Scientist: The target is the transcriptional regulator CtsR from Bacillota: MASLSDVIEEYIIGIMAHADKDSIDIQRNILAQRFQCAPSQINYVLTTRFSNDRGYVVESRRGGGGYVRIYKMNVDGNDHIEKIIRDSIGDSLTKTRAESIINSLIDNNIINEREKHIMTRALSDRSLKKIFHGDRNTIRADLLKEMLLILV

The starting binder is: MPRRPSRRGRREFARASARMGLLLLRMALQEAEAKGLSPEETRQKLQRAVAKFKILREEMAAAQ

Predicted starting complex, target first:
């Protein structure tokens, strides 16, 4: 489910969010080198993830791996963010994998210690004891998705 | 020194960074499951994914 195209998409979104402008210029060949992928994969990301229906306009400056300019139109994109979070965690999550994800989030300062403790306690087997044991991993995944949506 | 984005830009950057980090972790977990890695091997793979996330996040903030 998670793919390199998804990673590249978020990388570009992050650059745009940090920039002081409504648009950015990127070089396709530099991105392809960064992610060690074919230039066609960068083109795929630009055409499928940065389309007009997703609120973007992409302009080619020159052929041959040159610059493209990406503009972000002003749209309310909460539904897209929610889908990305849901797809990233998937449909099933063990306690061990959930704890590994939470630890990684705190190690990267995405969450603080209090948030870690709350999430770890809420996702524990003790907290899920009223759930049929065969359903616990599915519910754990759903809960982590909701928690992360609150934090964004 | 990275540029200082607006309040909205800081929130959007944090969201994109968090989503990218989760995607990298999920890719690492999917590979660990596919290869049948032990819990310790899985932990090492997740640690490498976090290291990659940190590098990419710094590059995102420095790209101008």
């Amino acid at each position: 489910m998670a793919s390199l195209s998804d990673v590249i998409e978020e990388y570009i979104i992050g650059i745009m969010a940090h920039a002081d402008k409504d648009s950015i210029d990127i070089q396709r060949n530099i991105l392809a080198q960064r992610f060690q992928c074919a230039p066609s994969q960068i083109n795929y990301v630009l055409t499928t993830r940065f389309s007009n229906d997703r609120g973007y306009v992409v302009e080619s400056r020159r052929g041959g791996g040159g610059y493209v300019r990406i503009y972000k139109m002003n749209v309310d994109g909460n539904d897209h963010i929610e889908k990305i979070i849901r797809d990233s965690i998937g449909d099933s999550l063990t306690k061990t994998r959930a704890e590994s994800i939470i630890n990684s989030l705190i190690d990267n300062n995405i969450i603080n210690e209090r948030e870690k403790h709350i999430m770890t306690r809420a996702l524990s087997d003790r907290s899920l004891k009223k759930i049929f044991h065969g359903d616990r991993n599915t519910i754990r995944a759903d809960l982590l998705k909701e928690m992360l949506l609150i934090l964004v | 020194m990275p540029r200082r984005p607006s309040r909205r830009g800081r929130r959007e950057f944090a969201r994109a960074s968090a989503r990218m980090g989760l995607l990298l972790l999920r890719m690492a977990l999917q590979e660990a499951e596919a290869k049948g890695l032990s819990p310790e091997e899985t932990r090492q793979k997740l640690q490498r994914a976090v290291a990659k996330f940190k590098i990419l996040r710094e590059e995102m903030a420095a790209a101008q």

All structures and binding outcomes here are computed rather than measured.

What does p.Ala16Val, in the binder's first helix, do?

Colleague: It gives a predicted loss and is dropped. Ala16 rests against the target's Ile13, whereas the valine variant has no reliably modelled binding position. The branched side chain may need more room than this spot offers.

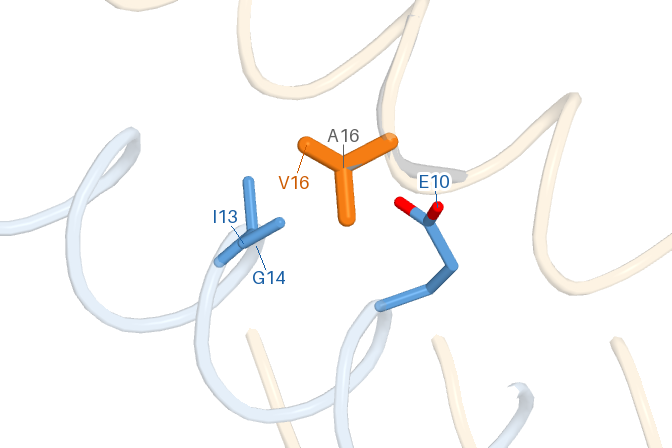
The p.Ala16Val site on the earlier pose, with the old side chain gray, the new one orange, and target Glu10, Ile13 and Gly14 blue. Only one of the repeated predictions is pictured each time, with dashes for its possible hydrogen bonds; the text follows the consensus of the predictions, so the two can differ.

Scientist: And p.Glu33His, farther along that helix?

Colleague: The prediction is essentially unchanged, so glutamate stays. Glu33 forms a salt bridge with the target's Arg97, while histidine finds no consistent partner. That charge pair apparently contributes little.

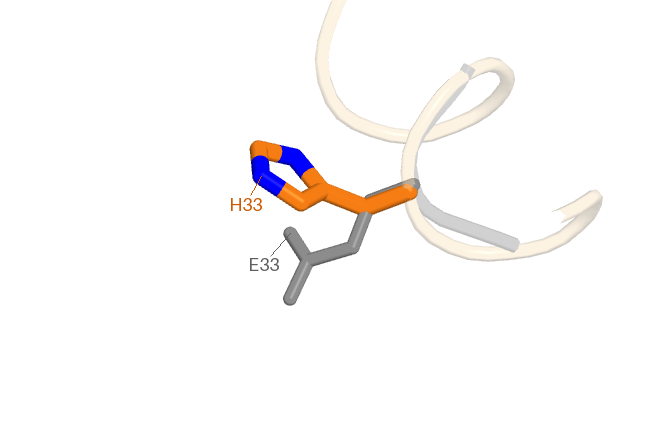
The p.Glu33His site, with the old binder laid onto the new pose and no target residue near enough to draw.

Scientist: How does p.Ala16Lys fare?

Colleague: The calculation disfavors it. With lysine replacing the alanine beside target Ile13, the binder cannot be placed with confidence. Valine and lysine differ in charge but both add bulk, which suggests a tight space. Alanine stays.

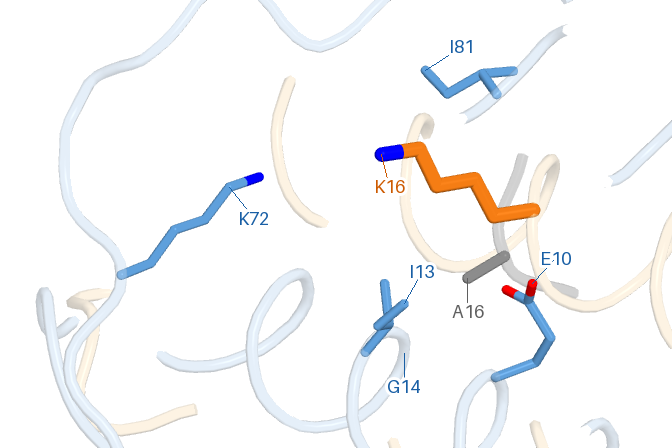
The p.Ala16Lys variant on the earlier pose, among target Glu10, Ile13, Gly14, Lys72 and Ile81.

Scientist: What about p.Pro2Arg/p.Glu12Ile/p.Ala63Tyr, which alters the first helix and both end loops?

Colleague: That is a large predicted gain, and it becomes the working design. Binder position 12 trades a salt bridge with target Lys72 for nonpolar contact with target Ala17. Tyr63 keeps alanine's contact with target Ile15 and adds a hydrogen bond to the backbone of target Asp25. Neither proline nor arginine at position 2 engages the target steadily.

The binder also shifts, and its Arg15, Met20 and Gln64 lose contact with target Val152, Glu10 and Ala19, respectively. The new packing and hydrogen bond plausibly outweigh those losses, but no single mutation can take the credit.

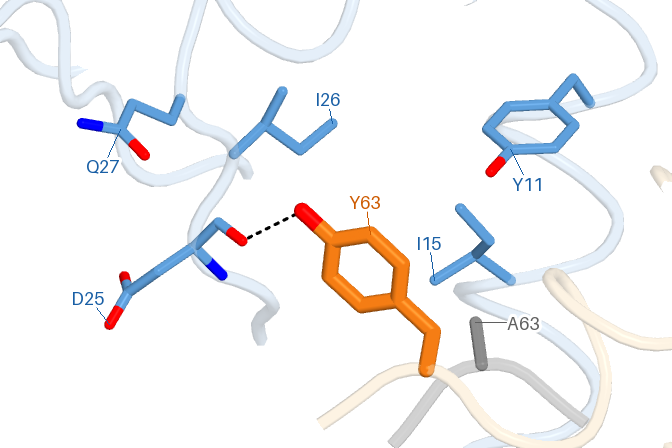
The p.Ala63Tyr site with target Tyr11, Ile15, Asp25, Ile26 and Gln27.

Scientist: What happens with p.Phe13Ser/p.Leu23Lys/p.Glu59Thr, spanning both helices?

Colleague: By the model, it is far less likely to bind, and it is set aside. Phe13 lies against target Gly14 and His18, while serine holds no steady contact. The binder adopts a different pose: position 23 leaves target Ala2, Asp6 and Val7 for Ile150 and Val152. Position 59 gives up a hydrogen bond to target Tyr11 and a salt bridge to target Arg34, meeting the target's Ser104 instead. Several likely anchors vanish together, so their shares are unclear.

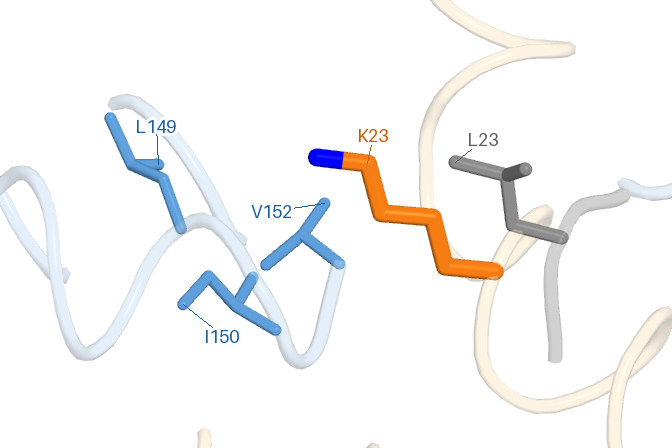
The p.Leu23Lys site, with the old binder laid onto the new pose, beside target Leu149, Ile150 and Val152.

Scientist: And p.Gly9Ala, early in the first helix?

Colleague: It brings a large predicted loss, so glycine remains. Gly9 only grazes target Ala17, whereas alanine meets target Asp20 and the binder shifts. Even an added methyl group may disturb how this helix sits.

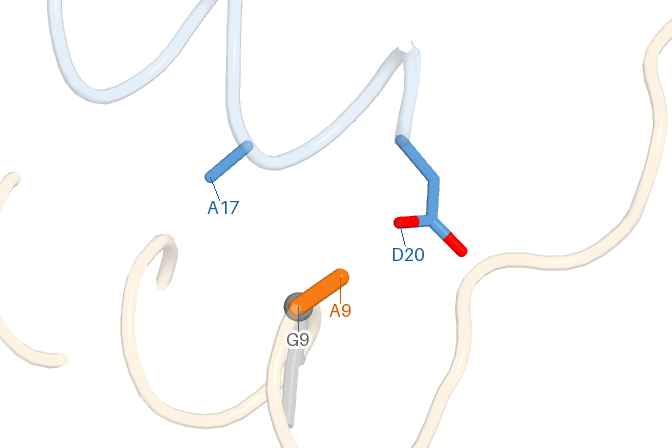
The p.Gly9Ala site, with the old binder laid onto the new pose, near target Ala17 and Asp20.

Scientist: How does the round with p.Ile12Val/p.Phe13His/p.Met60Tyr turn out?

Colleague: It is strongly disfavored by the calculation and not kept. In the working design, Ile12 touches target Ala17, Phe13 covers target Gly14 and His18, and Met60 reaches from the second helix to target Tyr11, Gly14 and Ile15. The variant yields no dependable complex. Shortening one side chain, making another more polar and enlarging a third may spoil the fit along this target helix.

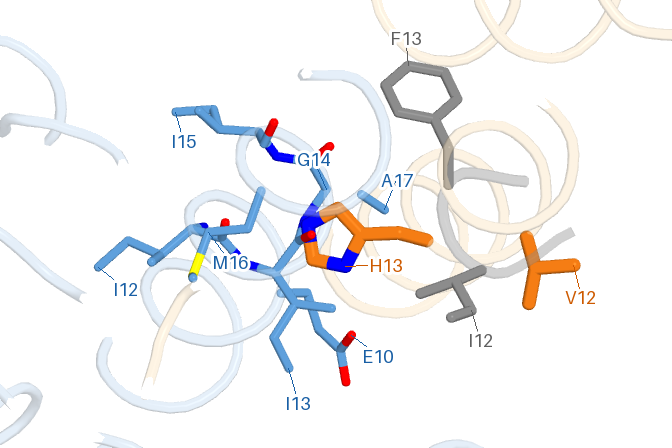
The p.Ile12Val/p.Phe13His sites on the earlier pose, with target Glu10 and Ile12 through Ala17.

Scientist: What of p.Pro5Arg/p.Met20Leu/p.Leu24Met, all in the first helix?

Colleague: The predicted loss is large, and the working design stands. Arg5 keeps proline's contact with target His18 and adds a hydrogen bond, and position 24 still touches target Val7. Leu20 also retains that valine but meets target Glu10 in place of Tyr11. Losing methionine's packing against the aromatic residue could matter, though this round does not isolate it.

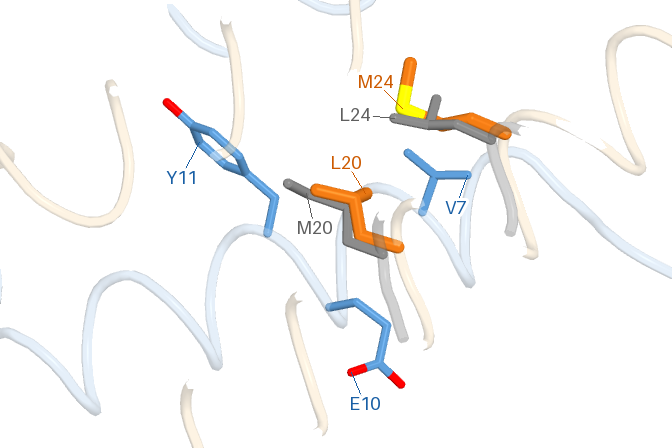
The p.Met20Leu/p.Leu24Met sites with target Val7, Glu10 and Tyr11.

Scientist: And p.Arg8Thr, in the same helix?

Colleague: The model makes it less likely to bind, so arginine stays. Arg8 merely brushes target Ile110, and threonine has no lasting contact. So faint an interaction does not explain the result.

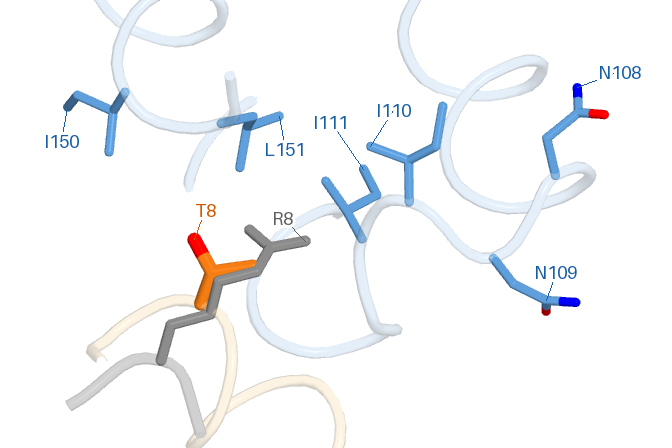
The p.Arg8Thr site with target Asn108 through Ile111, Ile150 and Leu151.

Scientist: What does p.Arg3Lys do in the opening loop?

Colleague: It is about neutral in the calculation and is not adopted. Arg3 leans on target His18, which lysine scarcely reaches. The positive charge is conserved, and the closer contact seems dispensable.

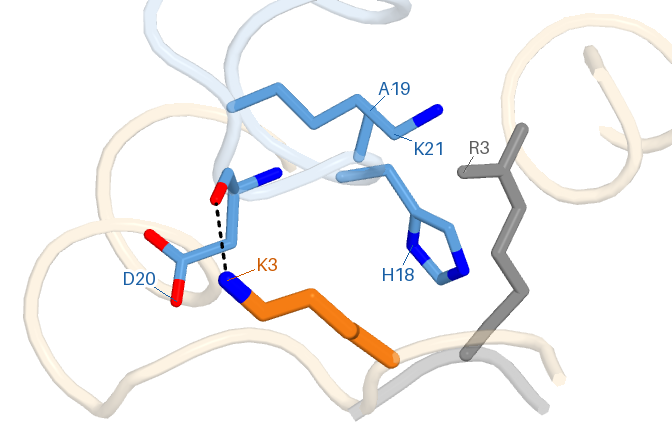
The p.Arg3Lys site with target His18, Ala19, Asp20 and Lys21.

Scientist: How about p.Met60Tyr alone?

Colleague: The calculation strongly disfavors it, so methionine remains. Met60 fits among target Tyr11, Gly14 and Ile15, but with tyrosine no convincing arrangement emerges. A flexible, unbranched chain probably follows this surface where a rigid ring cannot. This mutation could suffice to explain the loss in the earlier combination containing it.

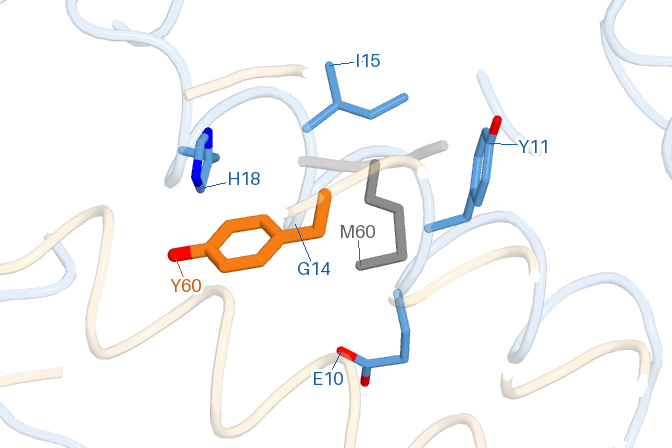
The p.Met60Tyr variant on the earlier pose, with target Glu10, Tyr11, Gly14, Ile15 and His18.

Scientist: And p.Met20Asp, back in the first helix?

Colleague: A large predicted loss rules it out. Met20 lies against target Val7 and Tyr11, and with aspartate the binder's placement becomes uncertain. A short, charged side chain would likely leave that hydrophobic patch unfilled and be costly to shield from water.

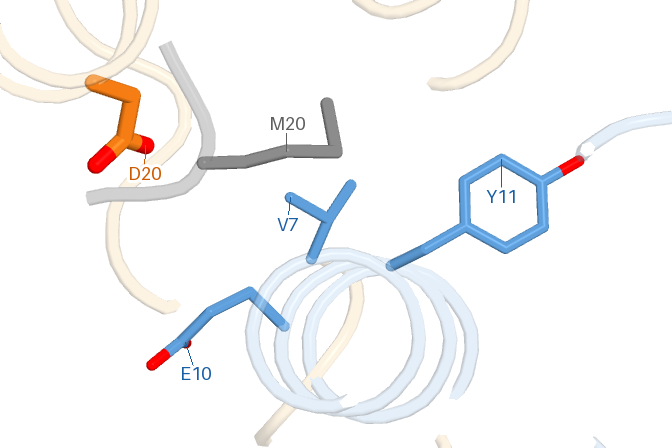
The p.Met20Asp variant on the earlier pose, facing target Val7, Glu10 and Tyr11.

Scientist: What comes of p.Arg4Asn/p.Met60Tyr/p.Tyr63Ile?

Colleague: Binding is much less likely, by the model, and none is carried forward. Arg4, in the opening loop, hardly reaches target Asp20, while Met60 and Tyr63 share target Ile15. The variant has no trustworthy pose. Isoleucine lacks the hydroxyl that may link Tyr63 to the backbone of target Asp25, but p.Met60Tyr alone already produces this kind of loss.

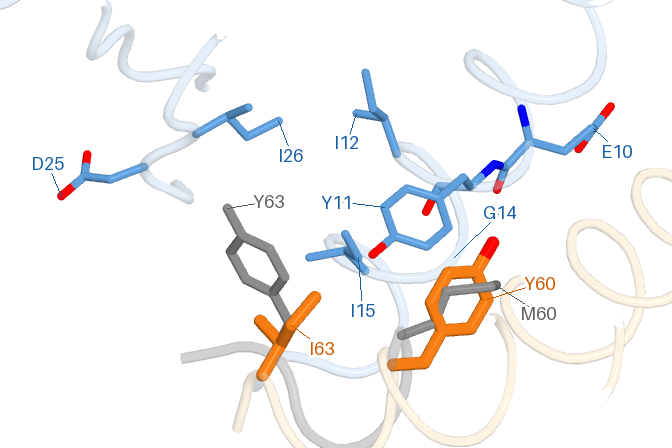
The p.Met60Tyr/p.Tyr63Ile sites on the earlier pose, with target residues including Tyr11, Gly14, Ile15 and Asp25.

Scientist: And p.Ile12Val/p.Phe13Ser/p.Arg19Met, along the first helix?

Colleague: That set is heavily disfavored in the calculation and dropped. Ile12 and Phe13 cover target Gly14, Ala17 and His18, and Arg19 lies against target Glu10. After the mutations, the model settles on no clear complex. Less nonpolar surface and a missing positive charge beside the glutamate are both possible causes.

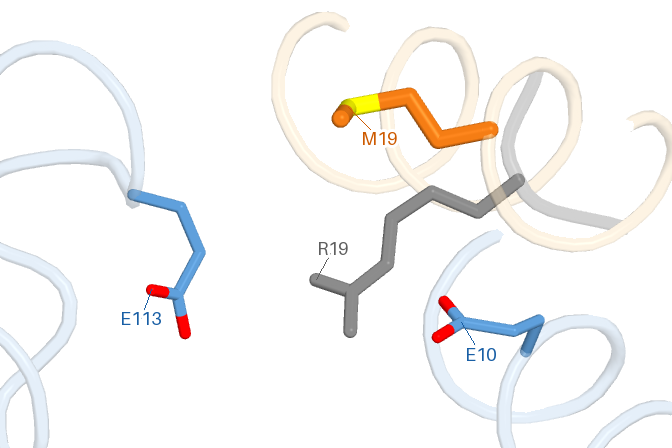
The p.Arg19Met site on the earlier pose, with target Glu10 and Glu113.

Scientist: How does p.Arg26Gln fare, later in that helix?

Colleague: It gives a predicted gain and joins the working design. Both side chains touch target Ala2, but the binder's Gln30 now forms a hydrogen bond to that residue's backbone. The shorter, neutral glutamine may let the target's amino-terminal end settle against the helix.

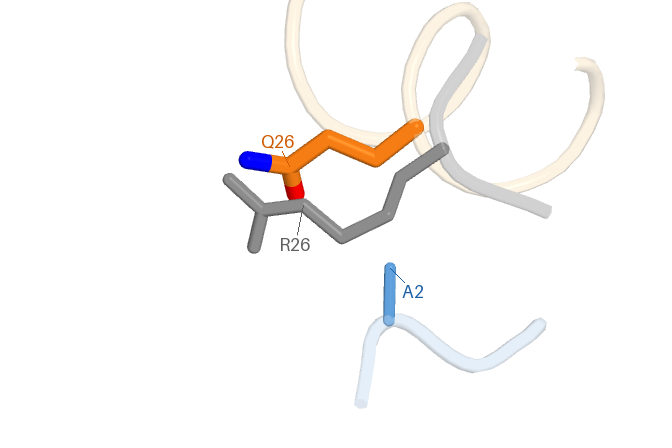
The p.Arg26Gln site beside target Ala2.

Scientist: What about p.Gly9Gln?

Colleague: It is disfavored by the calculation, and glycine is kept. Gly9 skims target Ala17, and glutamine only lightly touches target Ala17 and Ala19, which explains little. Both replacements at this position lose, but the smaller alanine loses more, so bulk alone is an unlikely reason.

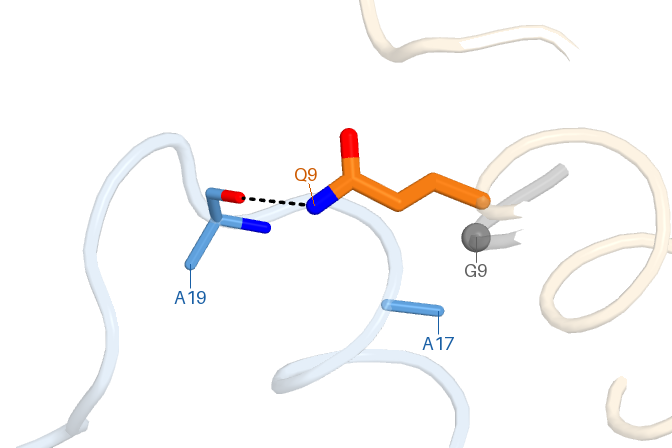
The p.Gly9Gln site with target Ala17 and Ala19.

Scientist: Which design comes out best overall?

Colleague: The one carrying p.Pro2Arg/p.Glu12Ile/p.Arg26Gln/p.Ala63Tyr, a large predicted gain over the start with a confidently modelled interface: MRRRPSRRGRRIFARASARMGLLLLQMALQEAEAKGLSPEETRQKLQRAVAKFKILREEMAAYQ

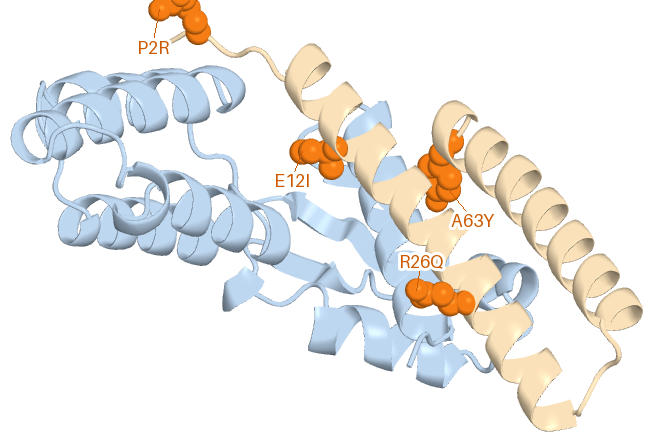
The whole final complex, with the target pale blue, the binder pale orange and side chains that differ from the start as orange spheres.

Scientist: So what does this target want from a binder?

Colleague: The predictions favor largely nonpolar coverage of the target's amino-terminal helix. On the binder's first helix, that means Ile12 against target Ala17, aromatic Phe13 over target Gly14 and His18, small Ala16 beside target Ile13, and Met20 on target Val7 and Tyr11. Binder Leu23, Leu24 and Met27 extend this strip, and flexible Met60 joins from the second helix.

Polar links border the favored interface: binder Glu59 to target Tyr11 and Arg34, Tyr63 to the backbone of target Asp25, and Gln30 to the backbone of target Ala2, with neutral Gln26 nearby. Single mutations support the choices at interface positions 16, 20, 26 and 60, while the others rest on combined mutations or modelled contacts.

The predictions also favor keeping the binder's Arg8 and Gly9, and avoiding extra bulk at position 16, a short acidic side chain at 20 and a tyrosine ring at 60.